# Nanobody mutations against a DNA ligase BRCT domain

The target is the BRCT domain of DNA ligase from Rhodococcus jostii. The site consists mostly of loops, including the C-terminal tail, with neighbouring helix and strand residues.

Target sequence: SIPRNLEGLSIVVTGSLETFSRDQAKEAILIRGGKAAGSVSKKTAFVVVGESPGSKHDKAVELGVPVLDEDGFRRLLEGGPDAVAESGV

Starting nanobody (VHH): EVQLVESGGGVVQPGRSLRLSCAASGFELEYGIMHWVRQAPGKGLEWIGNILNGGYTHYNPSLKSLVTISRDDSTNTLYLQMNSLRAEDTAIYYCARASYYYTRGGPSLEYWGKGTLVTVSS

A model of the two together, with the target as the first chain:
Amino acid sequence: SIPRNLEGLSIVVTGSLETFSRDQAKEAILIRGGKAAGSVSKKTAFVVVGESPGSKHDKAVELGVPVLDEDGFRRLLEGGPDAVAESGV
Amino acid sequence: EVQLVESGGGVVQPGRSLRLSCAASGFELEYGIMHWVRQAPGKGLEWIGNILNGGYTHYNPSLKSLVTISRDDSTNTLYLQMNSLRAEDTAIYYCARASYYYTRGGPSLEYWGKGTLVTVSS
Repeated sequence: SIPRNLEGLSIVVTGSLETFSRDQAKEAILIRGGKAAGSVSKKTAFVVVGESPGSKHDKAVELGVPVLDEDGFRRLLEGGPDAVAESGV
Repeated sequence: EVQLVESGGGVVQPGRSLRLSCAASGFELEYGIMHWVRQAPGKGLEWIGNILNGGYTHYNPSLKSLVTISRDDSTNTLYLQMNSLRAEDTAIYYCARASYYYTRGGPSLEYWGKGTLVTVSS
């Protein structure tokens, strides 16, 4: 079964991911209770950045929204936000 | 320039609560990704938790029931509330701002305060 470990989180995916199509990434977010948003705002929890990201990556940095690469996205999907929040100090 | 100044540390008896503050300047906390980290004497760094720009919080599972992270955007101050303190909680406590870009090892902590010492002793 797939846990709803992204419940209430708004997530933006931008650029080209290596192992997810854009639709697959959006579906992965939605089935876990998250929202696959089209634009970055202060309420966005994470921006997932693939190759050749556009202005959404720039907006994430401007607004202080965490940016994940594809490995970070896989960790987010598997373990929820706690899985990517901990710094490996 | 980014600066972080922790305060509120000191000597406290076991079983008590303590709230630490982190005054931020050079950026707005509401646009920052902020973490608390501690280092006990002779030990490595231990991650406590974070608060994201939108107010989402995440905690080290071993500390989750004992700590709460909050912030006051109007005073640009980050807080760490700690309850039921024990001798093992004796440490230097740091606030830090993470890079917005997360790597395979998790967020990089780019800016650190100097820390505030908490000593839990009877």

All structures and binding effects here are computed, not measured, and may be mistaken. Numbering runs sequentially along each chain rather than by an antibody scheme. Each design is compared with its parent, the best design up to that point.

## 1. Tyrosine 56 to alanine

Tyr56 is in CDR2, and its contacts are unknown because the starting nanobody has no reliable placement on the target. Alanine is predicted to leave binding about the same. It makes no consistent target contact, and the parent keeps tyrosine.

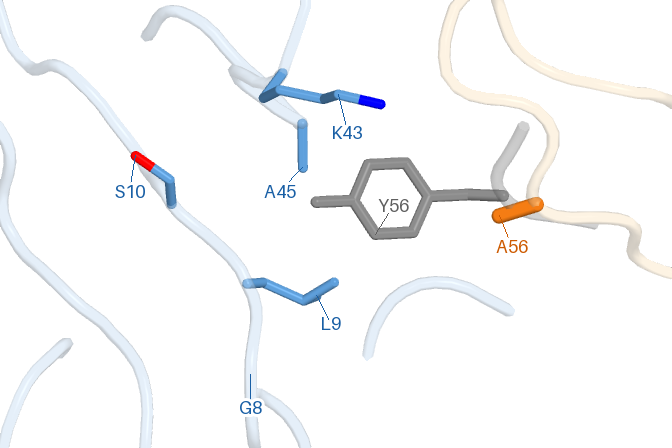
Tyrosine 56 (old, gray) to alanine (new, orange), with target Leu9, Lys43 and Ala45 in blue. Dashes in these pictures mark polar contacts in a single prediction; a bond that most other predictions lack is treated as absent in the text.

## 2. Glycine 54 to isoleucine

Gly54, also in CDR2, has no side chain and likewise no assignable contacts. Isoleucine is predicted to improve binding greatly, and this design becomes the parent. Ile54 rests against target Lys43 and Ala45, probably gaining a hydrophobic foothold on the lysine's aliphatic stem and the alanine's methyl group.

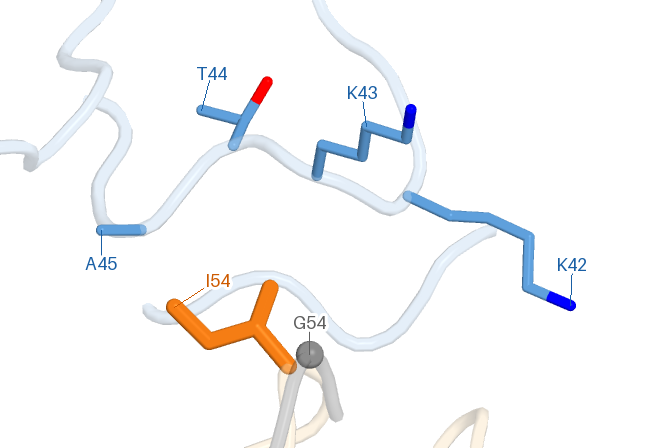
Glycine 54 to isoleucine, with target Lys42 through Ala45.

## 3. Isoleucine 33 to phenylalanine

Ile33 in CDR1 sits against target Pro66. The mutation is predicted to impair binding. Phenylalanine still meets the proline, and binder Asn53 gains hydrogen bonds to the backbone of target Lys42 and Thr44, so the contacts do not explain the decline.

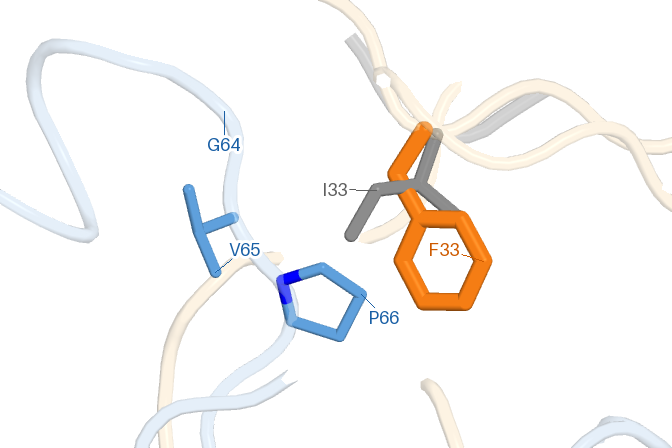
Isoleucine 33 to phenylalanine, beside target Gly64, Val65 and Pro66.

## 4. Glycine 105 to valine

Gly105 in CDR3 shares a backbone hydrogen bond with target Gly88. Valine is predicted to impair binding, and the nanobody can no longer be placed reliably. A branched residue may resist the backbone shape that glycine allows here.

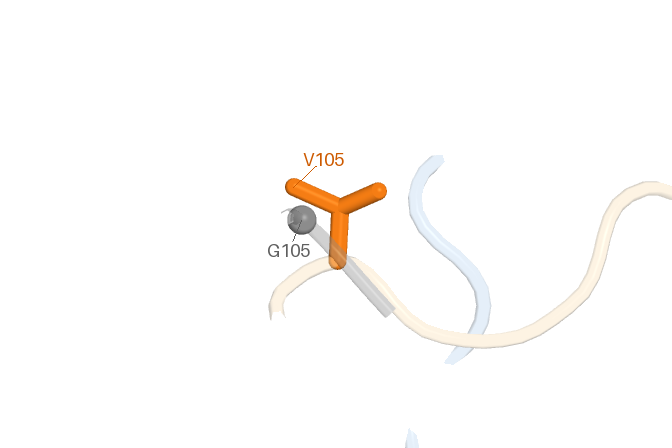
Glycine 105 to valine, with no target residue near enough to draw.

## 5. Tyrosine 100 to glycine

Tyr100 in CDR3 lies against target Val67. Removing its side chain is predicted to impair binding. Gly100 hydrogen bonds to the Val67 backbone and CDR2 gains hydrogen bonds, but binder Trp47 and Pro107 lose target Ala85, and Gly105 loses its bond to target Gly88. A more flexible CDR3 may hold the tail less well.

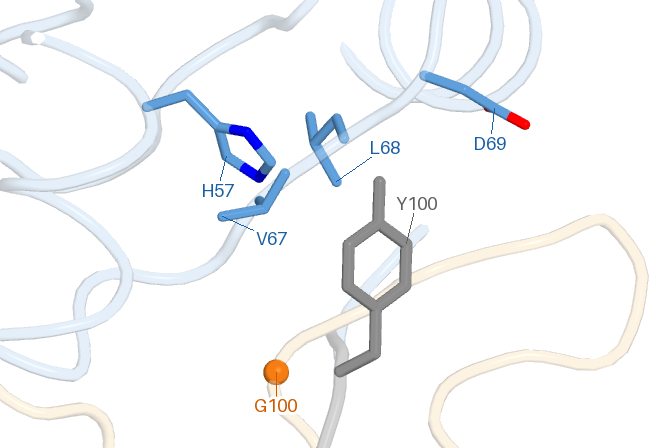
Tyrosine 100 to glycine, with target His57, Val67, Leu68 and Asp69.

## 6. Isoleucine 33 to tyrosine

This design replaces Ile33, the CDR1 partner of target Pro66, with tyrosine. The prediction is impaired binding. The proline contact survives and binder Asn53 gains a bond to the target Thr44 backbone. With both aromatics falling behind, the position seems to prefer a compact aliphatic side chain.

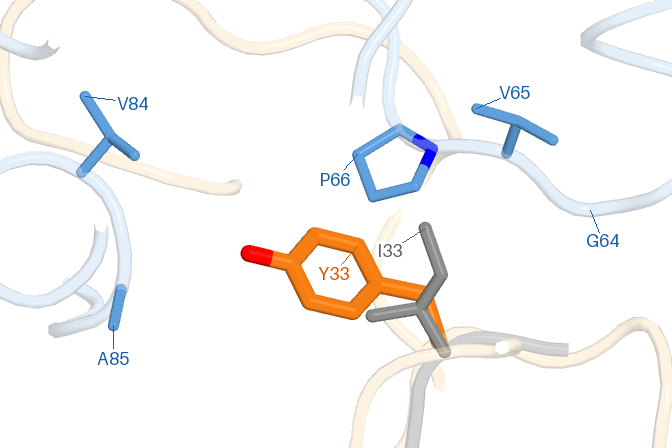
Isoleucine 33 to tyrosine, with target Pro66, Val84 and Ala85.

## 7. Leucine 109 to glutamine

Leu109 in CDR3 contacts Ser87 and Val89 of the target's tail. Glutamine is predicted to impair binding. It finds no lasting partner, and binder Leu45, Tyr101 and Tyr102 lose target Val89, Val67 and Leu68, respectively. A polar amide probably disrupts the hydrophobic seat for Val89, with effects spreading along CDR3.

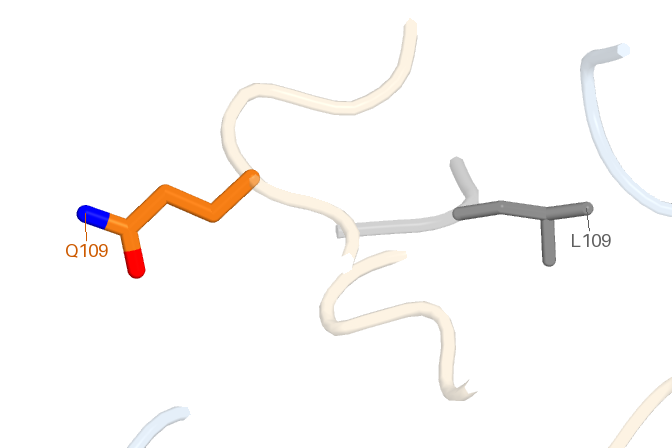
Leucine 109 to glutamine, with the parent overlaid on the new pose and no target residue close enough to show.

## 8. Asparagine 53 to tyrosine

Asn53 in CDR2 tucks against target Gly64 and Val65. Tyrosine is predicted to impair binding severely. No dependable complex emerges, possibly because the ring cannot fit so close to the target backbone.

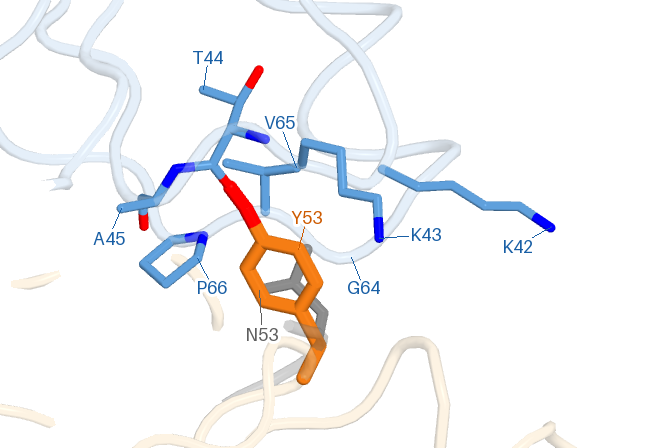
Asparagine 53 to tyrosine, with target Lys42 through Ala45 and Gly64 through Pro66.

## 9. Histidine 58 to leucine

His58 in CDR2 touches target Pro81, Asp82 and Ala85. Swapping in leucine is predicted to impair binding. It keeps those neighbours, while binder Tyr56 shifts from target Leu9 to Pro81. A likely drawback is that leucine crowds the charged Asp82 without offering a hydrogen bond.

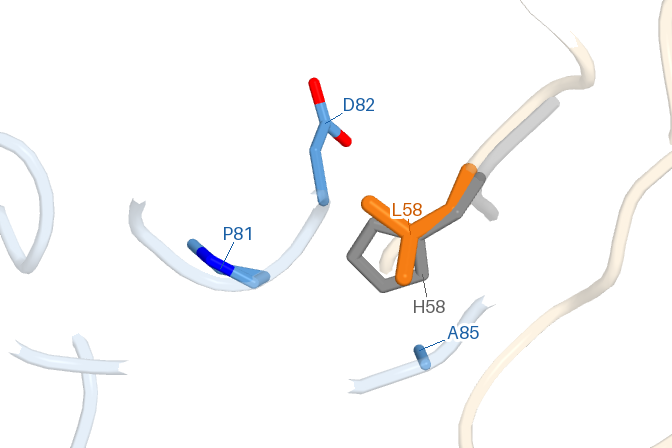
Histidine 58 to leucine, beside target Pro81, Asp82 and Ala85.

## 10. Leucine 109 to valine

Valine shortens the CDR3 side chain that meets target Ser87 and Val89 while keeping it hydrophobic. This is predicted to impair binding. Val109 only grazes Val89, and binder Tyr31, Asn50 and Gly105 lose hydrogen bonds to the target, although Asn53 gains one. The position apparently needs reach as well as hydrophobicity.

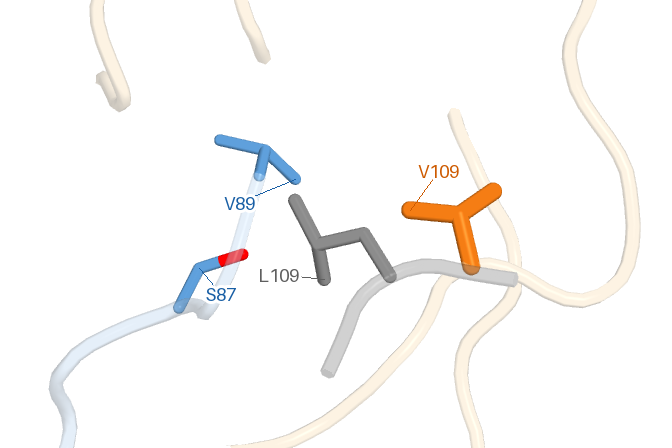
Leucine 109 to valine, with target Ser87 and Val89.

## 11. Tyrosine 101 to alanine

Tyr101 in CDR3 leans on target Val67. Cutting it back to alanine is predicted to impair binding, and the nanobody's placement becomes uncertain. A methyl group is probably too small to cover this surface.

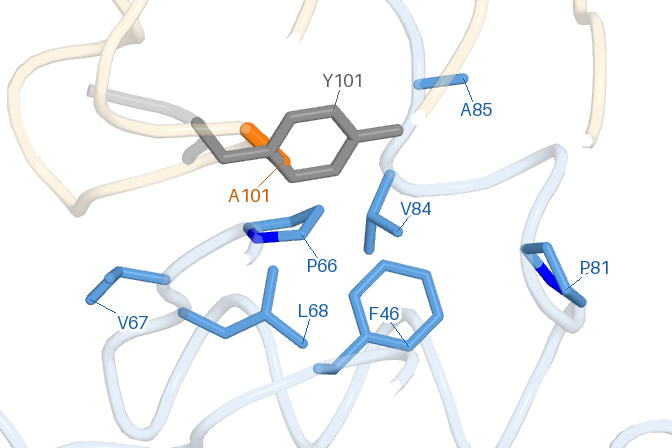
Tyrosine 101 to alanine, with target residues including Pro66, Val67 and Leu68.

## 12. Tyrosine 101 to histidine

Histidine puts a smaller, more polar ring where Tyr101 meets target Val67. The mutation is predicted to impair binding. His101 hardly reaches the valine, and binder Tyr31 loses its hydrogen bond to target Lys42. As with alanine, insufficient length is a plausible cause.

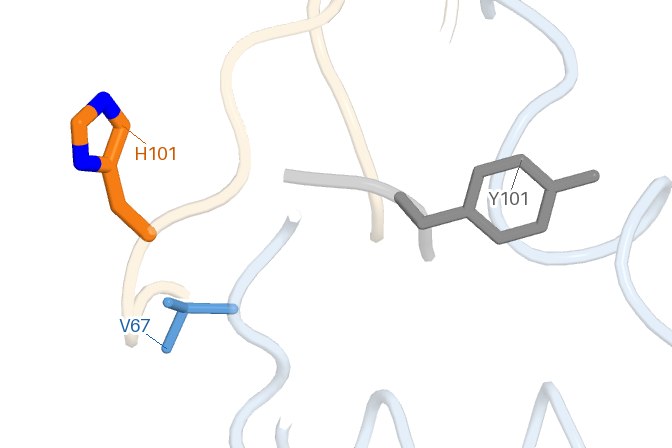
Tyrosine 101 to histidine near target Val67, with the parent overlaid on the new pose.

## 13. Histidine 58 to serine

Serine replaces the CDR2 imidazole lying against target Pro81, Asp82 and Ala85. It is predicted to improve binding greatly, and joins Ile54 in the new parent.

Ser58 both touches and hydrogen bonds to Asp82. Binder Leu52 gains target Phe46, Asn53 bonds to the target Thr44 backbone, and Tyr56 moves from target Leu9 to Pro81. In exchange, binder Trp47 loses target Ser87 and Asn50 loses its bond to target Ala85. Leucine produces the same Tyr56 shift, so the likelier explanation is a small hydroxyl that suits the carboxylate and lets CDR2 settle.

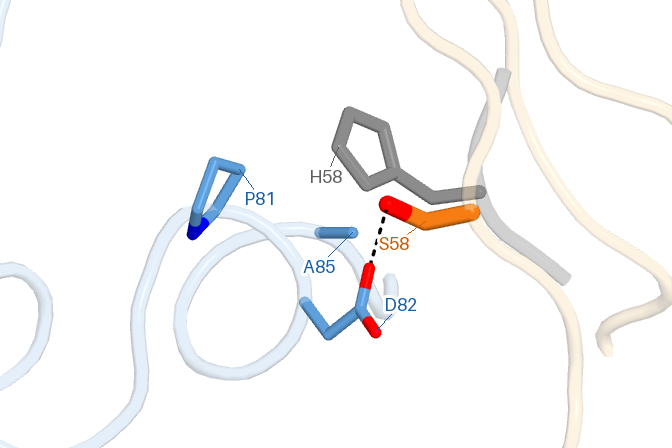
Histidine 58 to serine, beside target Pro81, Asp82 and Ala85.

## 14. Tyrosine 101 to arginine

Arginine brings a long, charged side chain to the CDR3 position that covers target Val67. Predicted binding is essentially unchanged, so tyrosine stays. Arg101 hydrogen bonds to target His57, which may offset the lost packing. This fits a need for reach, though alanine and histidine are compared with an earlier parent.

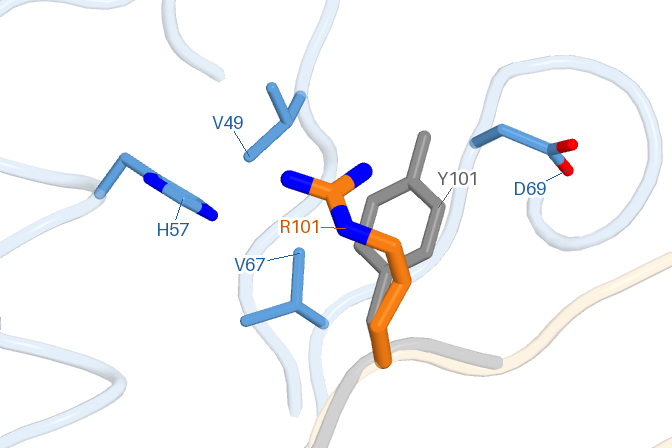
Tyrosine 101 to arginine, with target His57, Val67 and Asp69.

## 15. Isoleucine 54 to tryptophan

Ile54 in CDR2 rests on target Lys43 and Ala45. Tryptophan makes little difference to predicted binding and is not carried forward. It spreads over target Leu9, Ala45 and Phe46 and hydrogen bonds to the Ala45 backbone, while binder Asn53 trades its bond to target Thr44 for one to Gly64. There seems to be room for bulk, but no clear reward for it.

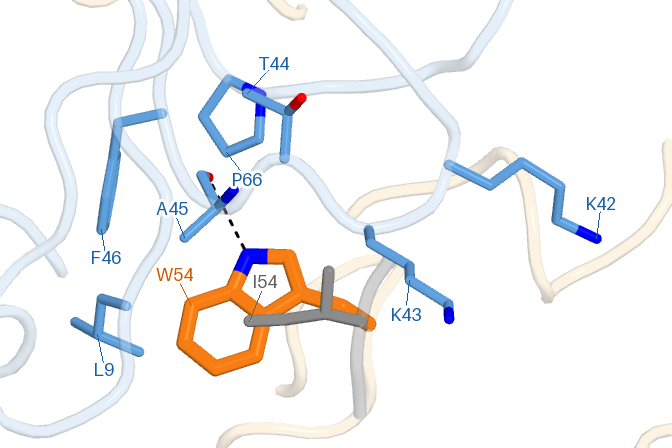
Isoleucine 54 to tryptophan, with target Leu9, Lys43, Ala45 and Phe46.

## 16. Proline 107 to tyrosine

Pro107 in CDR3 lies along target Ala85, Glu86 and Ser87, and its backbone hydrogen bonds to Ser87. Tyrosine is predicted to improve binding and is kept.

Tyr107 retains the Ala85 contact and the Ser87 bond, and adds a backbone-to-backbone bond with Glu86. Binder Trp47 regains target Ser87, Asn50 recovers its bond to target Ala85, and target Pro66 now meets binder Leu52 instead of Tyr102. Proline lacks a backbone NH, so the gain may owe more to supplying that donor than to the ring.

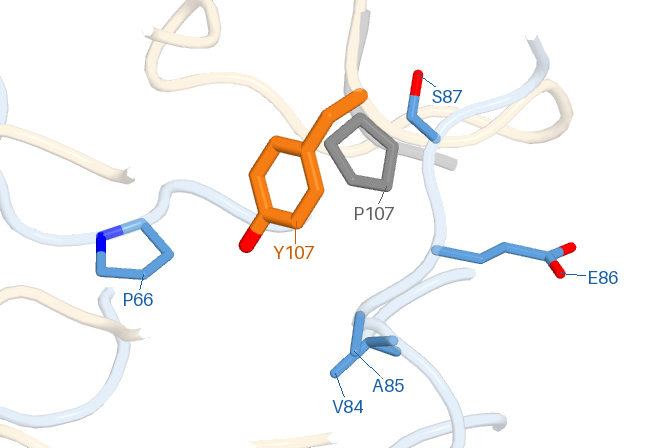
Proline 107 to tyrosine, with target Pro66 and Val84 through Ser87.

## What the target wants from a binder

The best design overall is design 16, which combines glycine 54 to isoleucine, histidine 58 to serine and proline 107 to tyrosine. Its modelled interface is confident, and its predicted binding is far better than that of the start.

Final sequence: EVQLVESGGGVVQPGRSLRLSCAASGFELEYGIMHWVRQAPGKGLEWIGNILNIGYTSYNPSLKSLVTISRDDSTNTLYLQMNSLRAEDTAIYYCARASYYYTRGGYSLEYWGKGTLVTVSS

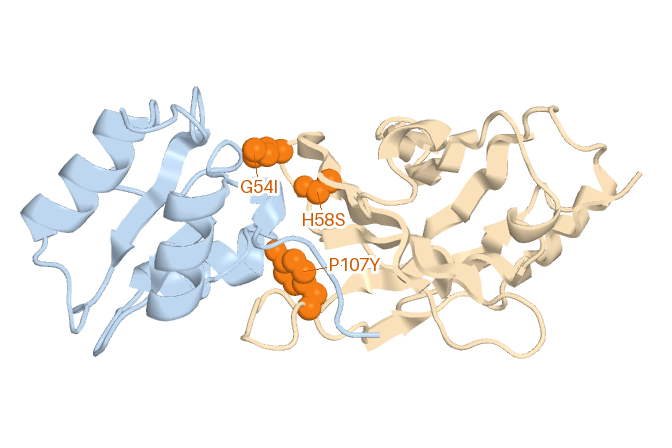
The final complex, with the target pale blue, the binder pale orange and the side chains that differ from the start as orange spheres.

Along the target's tail, the predictions favor backbone hydrogen bonds from binder Gly105 and Tyr107, plus a hydrophobic seat for target Val89 built from Leu109 and framework Val37, Leu45 and Trp112. In the middle of the site, binder Tyr100 and Tyr102 pair with the backbone of target Val67. Binder Glu30 and Arg104 add salt bridges to target Lys42 and Asp71, though no mutation tests them.

Elsewhere on the binder, the predictions favor a compact aliphatic residue at 33, a modest side chain such as asparagine at 53, and a substantial hydrophobe at 54. They also favor a small hydrogen bond donor at 58, facing target Asp82, and a long side chain at 101. They argue against aromatics at 33, tyrosine at 53, leucine at 58, glycine at 100, short residues at 101, valine at 105, and a shorter or polar replacement for Leu109.